User: The target is a peroxiredoxin family protein from Kaistella carnis: MSCKIILKNAAISALIFGSSWCSACPEELLQISGLYSKWKEQGVEVVFVSLDTDAEVFKKFVDRFPFISISDYKKWESPAVKNYHIFETPTIFLLDKNRKIILRPNDAKQLDSWIDFYLIKGNQ

The starting binder is a nanobody: EVQLLESGGGLVQPGGSLRLSCAASGRISDAAQVAWFRQAPGKERELVSEIYFRGGTNYADSVKGRFTISRDNSKNTLYLQMNSLKPEDTAVYYCNALYLEDGRFVDYWGQGTLVTVSS

Co-folded model of the target and the binder:
Amino acid sequence: MSCKIILKNAAISALIFGSSWCSACPEELLQISGLYSKWKEQGVEVVFVSLDTDAEVFKKFVDRFPFISISDYKKWESPAVKNYHIFETPTIFLLDKNRKIILRPNDAKQLDSWIDFYLIKGNQ
Amino acid sequence: EVQLLESGGGLVQPGGSLRLSCAASGRISDAAQVAWFRQAPGKERELVSEIYFRGGTNYADSVKGRFTISRDNSKNTLYLQMNSLKPEDTAVYYCNALYLEDGRFVDYWGQGTLVTVSS
């Protein structure tokens, strides 16, 4: 399932690139997991795009996350990785309803604050 | 358009203190975020501290416990209290404010104020 299909009805979305082998990714994804139920009730979608290349490793890694997680198992050769110009992980994007990047938060705390602001002050 | 004007930089000895101010022409209570960044010679600009629009704060690990960010919405001013200054704090310090304008996020930056920590 592609990111474009999953996100097509969301007013605002978070797109996260990472992997099981990224040392900073587990903690970041767990913090995002803790915020996800609130965001989902507010109409925010979250997609995690993994750069993992082993399906069993990937499935085990994402089993604990409540948001949609996908991988095409192509690491840096993934079309999604190339299209978003990903050179490091984790990378977090905040996207508008037209799937345009509007911000690149450094971490889950910044992401949460910017989502909260957008939902209160921004027009959807 | 918002204009940001930093002041309070200068030369200080190690262990000393400085208070930076940033006067804004627009309402900083309307910002998504206000922040201080710094750039040392030959290095990339880095986040020092930020205030989220609901008032929560964040600090770079290198300044935690020594620096305090605050704001006075009635004066439209952002502050950075810098204590226990070290030579590695030497940098140009920039005020930053992030706004949502016409459906887009826009960053505004001040011109910067130089802080030099030297014996």

Where do they meet?

Expert: The structures and binding outcomes here are all computed, not measured. Numbering runs sequentially along each chain, without an antibody scheme.

The nanobody covers a helical stretch of the target from Lys109 to Gly122, plus the loop residues Ile102 and Leu103. That loop pair and the target's Trp114, Phe117, Tyr118 and Ile120 offer hydrophobic surface, while its Gln110 and Asp116 offer polar partners. All three of the binder's CDR loops take part.

User: Does the binder's R54Y mutant hold on to the target more tightly?

Expert: Seemingly not; its predicted grip loosens sharply. Arg54 in CDR2 forms a salt bridge with the target's Asp116. Tyrosine has no positive charge to offer, which may be why the mutant cannot be placed reliably on the target.

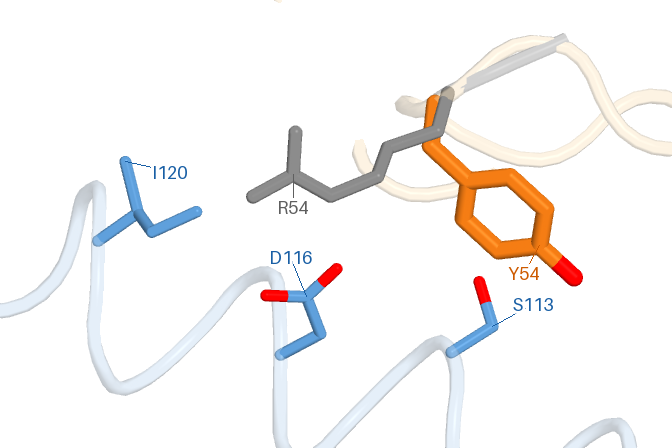
R54Y laid onto the earlier pose near target Ser113, Asp116 and Ile120, with the old side chain gray, the new one orange and target residues blue. Only one of the repeated predictions is pictured each time, with dashes for its possible hydrogen bonds; a bond that most other predictions lack is treated as absent in the text.

User: I'm deciding whether to order E50F. Does it bind better or worse than the best design so far?

Expert: Far worse; predicted binding drops. Glu50 in CDR2 hydrogen-bonds to the target's Gln110. Phenylalanine puts a bulky ring incapable of that bond beside a polar amide, a likely reason no dependable binding arrangement emerges.

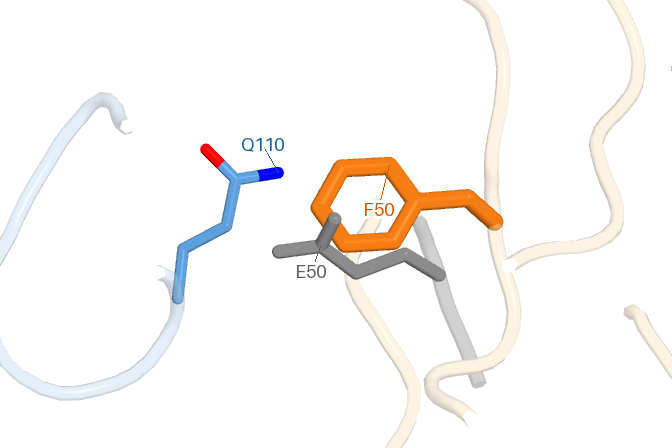
E50F beside the target's Gln110.

User: Quick sanity check on L98V: gain, loss, or wash?

Expert: A large predicted loss. Leu98 in CDR3 rests against the target's Leu103 and Trp114. Valine is also hydrophobic, but it is shorter and may not reach them. The mutant's position is too uncertain to confirm that.

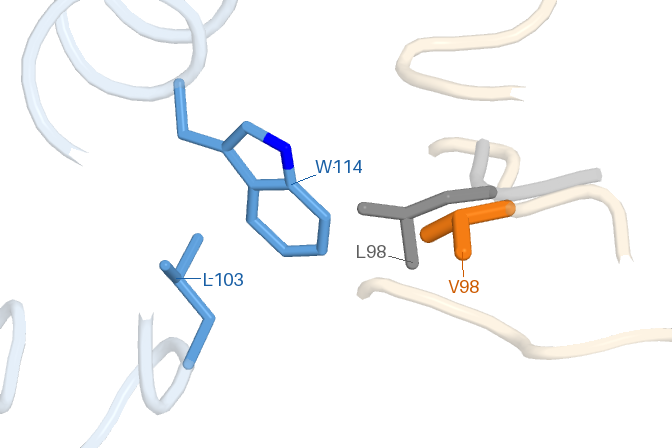
L98V with the target's Leu103 and Trp114.

User: Determine whether binding rises after A32S.

Expert: No, it is predicted to fall steeply. The methyl group of Ala32 in CDR1 lies against the target's Phe117. Serine adds a hydroxyl, which may be costly to bury against a nonpolar ring, and no trustworthy complex results.

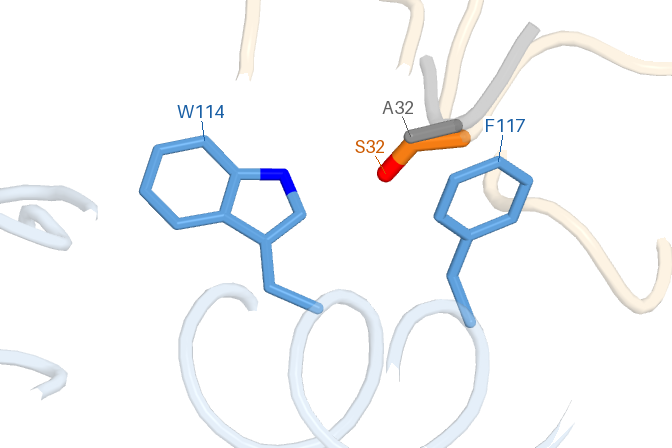
A32S near the target's Trp114 and Phe117.

User: Could you tell me how binding shifts, if at all, with Q33I?

Expert: It shifts far downward in the prediction. Gln33 in CDR1 hydrogen-bonds to the target's Gln110 and Trp114 and also leans on that tryptophan. Isoleucine leaves the binder without a clear placement, perhaps because a branched hydrocarbon suits this partly polar spot poorly.

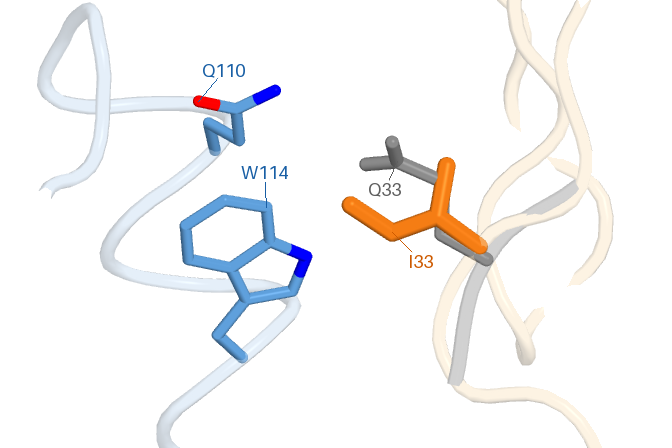
Q33I laid onto the earlier pose, with the target's Gln110 and Trp114.

User: Does Q33L hold the target more tightly?

Expert: Seemingly not; the modelled grip is much looser. Leucine branches farther from the backbone than isoleucine, yet its docking is also unresolved. Both remove the amide that bonds to the target's Gln110 and Trp114, suggesting that polarity matters here.

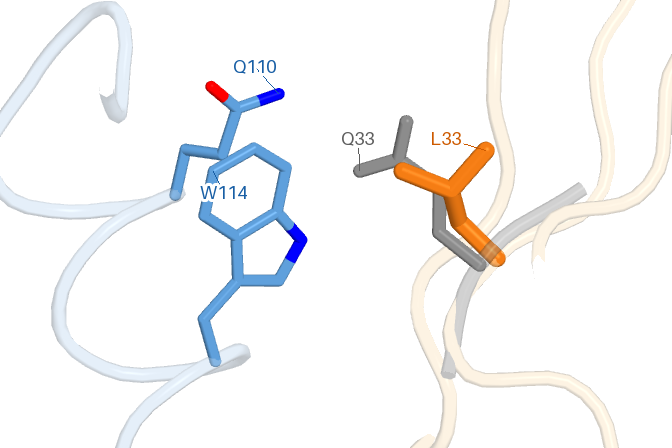
Q33L beside the target's Gln110 and Trp114.

User: I'm considering F105L. Is it better or worse than the best design so far?

Expert: Much worse; expected binding drops. Phe105 in CDR3 spans the target's loop and helix, touching Ile102, Leu103, Phe117 and Tyr118. Leucine gives no convincing fit, probably because it cannot cover that patch as a broad, flat ring does.

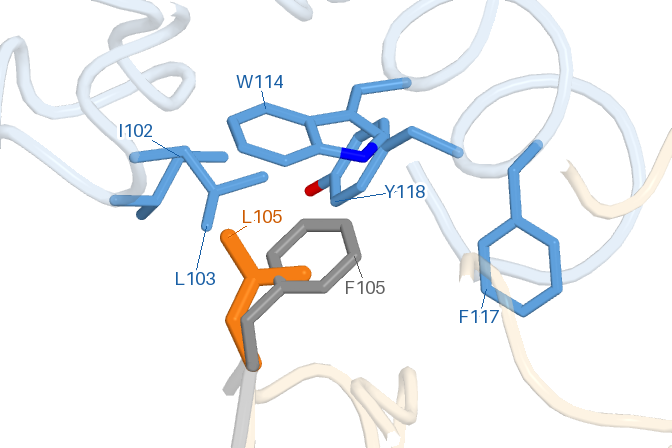
F105L laid onto the earlier pose among the target's Ile102, Leu103, Trp114, Phe117 and Tyr118.

User: And D30N: gain, loss, or wash?

Expert: A predicted wash. Asp30 in CDR1 only grazes the target's Phe117 and Lys121, and asparagine brushes Phe117 alone. The charge at this peripheral position seems to matter little. The starting nanobody remains the best design so far.

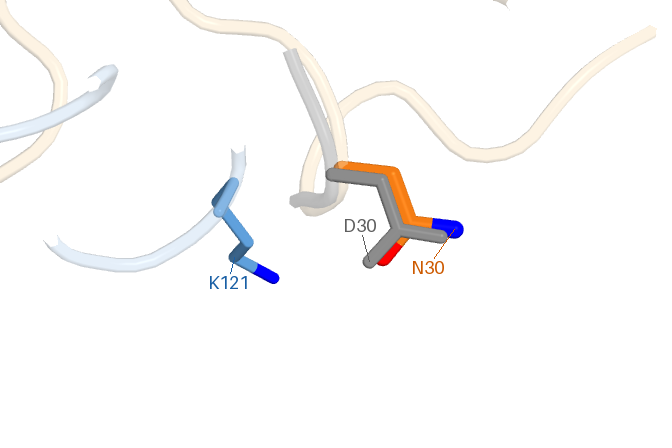
D30N near the target's Lys121.

User: Does binding rise after A32Y?

Expert: No, computed binding falls a long way. Where alanine fits against the target's Phe117, tyrosine probably crowds the interface, though there is no reliable complex to inspect. Together with the serine result, this suggests a need for something both small and nonpolar.

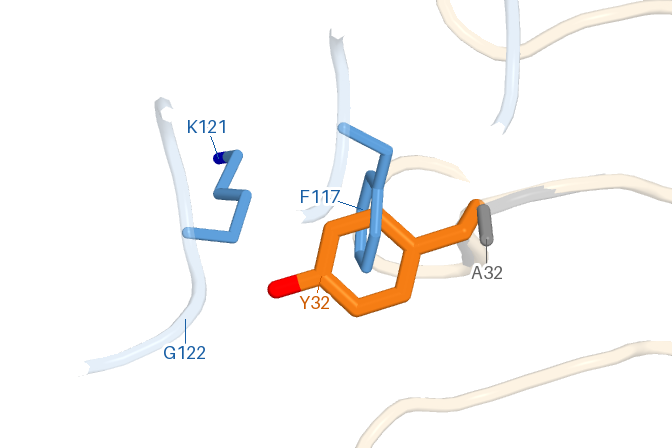
A32Y laid onto the earlier pose near the target's Phe117, Lys121 and Gly122.

User: How does binding shift, if at all, with F53W?

Expert: It shifts upward in the prediction, and F53W is carried forward. Phe53 in CDR2 lies across the target's Asp116, Phe117 and Ile120. Tryptophan keeps those contacts and reaches Lys121 too. Its larger ring plausibly covers more of the helix, outweighing a lost contact between the binder's Leu100 and the target's Tyr118.

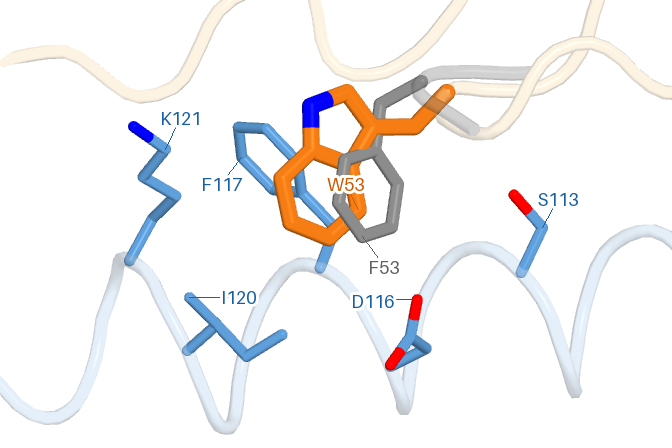
F53W with the target's Ser113, Asp116, Phe117, Ile120 and Lys121.

User: Does adding Q33N tighten the hold?

Expert: Seemingly yes; predicted binding improves, so Q33N joins F53W. The binder's Gln33 hydrogen-bonds to the target's Gln110 and Trp114, whereas the shorter Asn33 only skims Trp114. The contacts do not explain the gain. Asparagine keeps an amide, unlike isoleucine and leucine, but those particular hydrogen bonds appear dispensable, at least with F53W present.

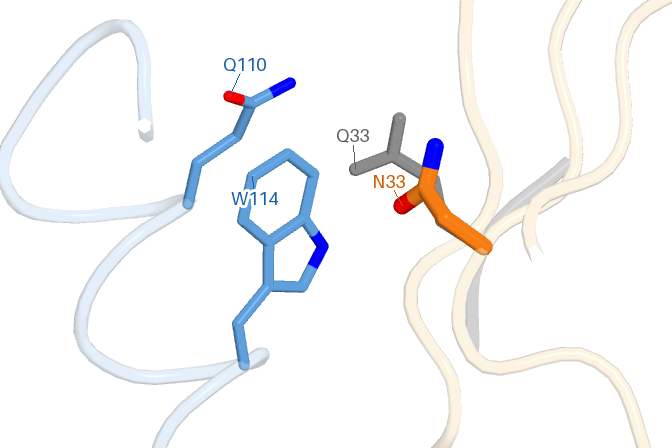
Q33N beside the target's Gln110 and Trp114.

User: Before I order D107N, does it bind better or worse than the best design so far?

Expert: Better; modelled binding improves, and D107N is kept alongside F53W/Q33N. Neither aspartate nor asparagine at this CDR3 position makes lasting contact with the target. Removing the charge might affect the loop's shape or the overall electrostatics, but the contacts offer no explanation.

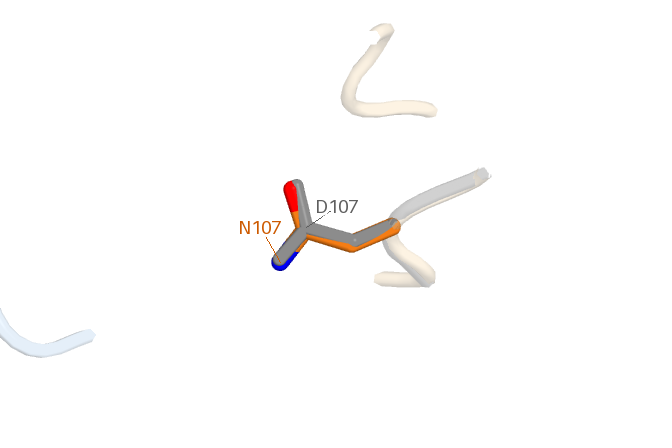
D107N, with no target residue close enough to be drawn.

User: Quick check on F105Y: gain, loss, or wash?

Expert: A predicted loss. Like phenylalanine, tyrosine sits against the target's Ile102, Leu103, Phe117 and Tyr118, so the contact partners alone do not account for it. The added hydroxyl may be unwelcome in such hydrophobic surroundings.

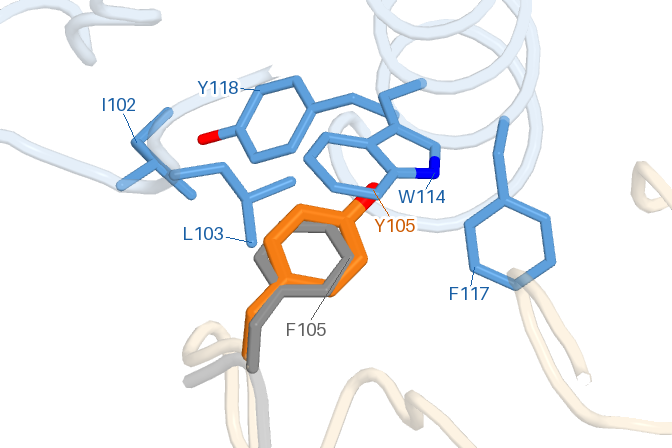
F105Y among the target's Ile102, Leu103, Trp114, Phe117 and Tyr118.

User: Determine whether binding rises with F105V.

Expert: No, it is expected to fall heavily. Valine is probably too small to bridge from the target's Ile102 and Leu103 to its Phe117 and Tyr118 as phenylalanine does, and the mutant has no well-defined bound position.

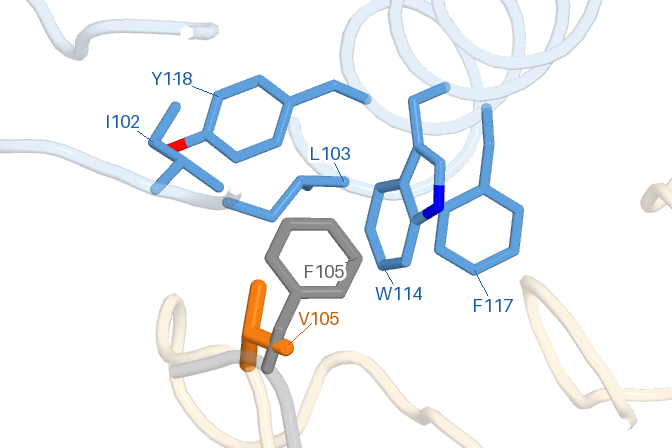
F105V with the target's Ile102, Leu103, Trp114, Phe117 and Tyr118.

User: Can you tell me whether R54G shifts binding?

Expert: It shifts downward in the prediction. Glycine gives up the salt bridge to the target's Asp116 and makes no persistent contact of its own. The binder's neighbouring Trp53 also loses touch with Asp116, so arginine may both supply a charge and help position CDR2. Arg54 stays.

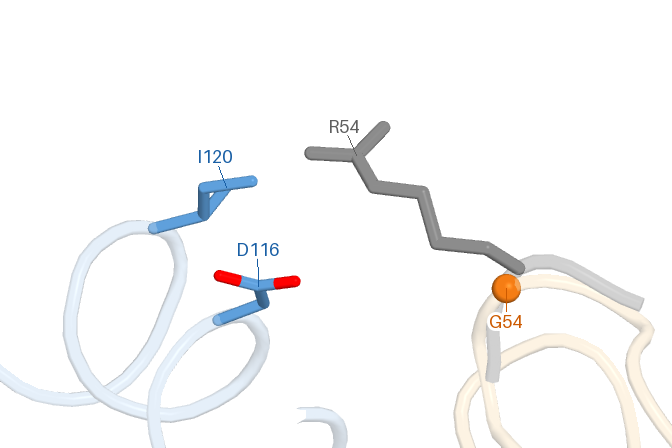
R54G near the target's Asp116 and Ile120.

User: Does the F105I mutant hold on more tightly?

Expert: Seemingly not; its predicted grip weakens greatly. Phenylalanine's contacts with the target's loop and helix give way to no credible docking. As with leucine and valine, hydrophobicity without an aromatic ring appears insufficient.

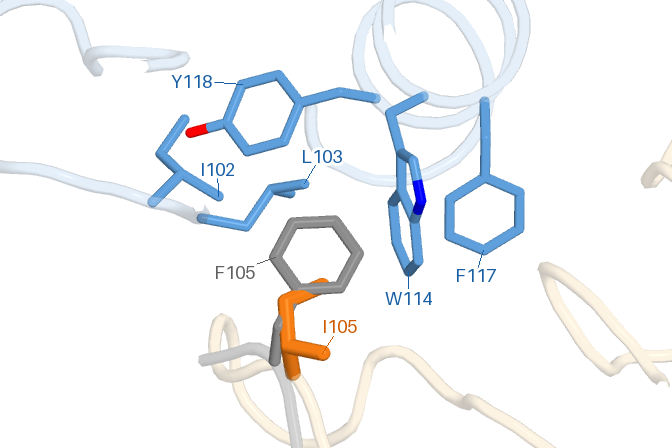
F105I beside the target's Ile102, Leu103, Trp114, Phe117 and Tyr118.

User: Which design is best overall?

Expert: The F53W/Q33N/D107N nanobody, which is predicted to bind far better than the start, with moderate confidence in its modelled interface. Its sequence is: EVQLLESGGGLVQPGGSLRLSCAASGRISDAANVAWFRQAPGKERELVSEIYWRGGTNYADSVKGRFTISRDNSKNTLYLQMNSLKPEDTAVYYCNALYLEDGRFVNYWGQGTLVTVSS

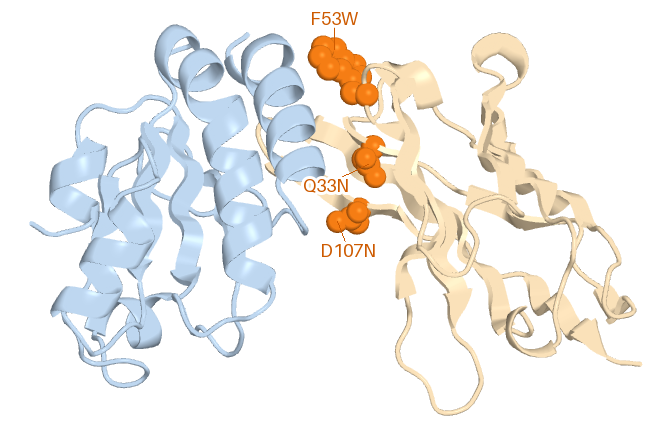
The whole final complex, with the target pale blue, the binder pale orange and the side chains changed by F53W/Q33N/D107N as orange spheres.

User: What does this target want from a binder?

Expert: The predictions favor closely fitted hydrophobic side chains supported by polar contacts. In CDR3, they favor phenylalanine at 105 to span the target's Ile102, Leu103, Phe117 and Tyr118, and leucine at 98 to reach its Leu103 and Trp114. In CDR2, they favor tryptophan at 53 along the helix, arginine at 54 for the target's Asp116, and glutamate at 50 for its Gln110.

In CDR1, the preference is for a small alanine at 32 against the target's Phe117 and a short amide at 33, which rests on the target's Trp114 in the final model. The binder's Asn107 is favored for reasons that remain unclear. Its Tyr52 meets the target's Lys109, Gln110 and Ser113, and its Leu100 meets Phe117 and Lys121, but no mutant tests either position.

On the binder, the predictions argue against aliphatic residues or an added hydroxyl at 105, a shorter side chain at 98, bulk or polarity at 32, hydrophobic replacements at 33 or 50, and loss of the positive charge at 54.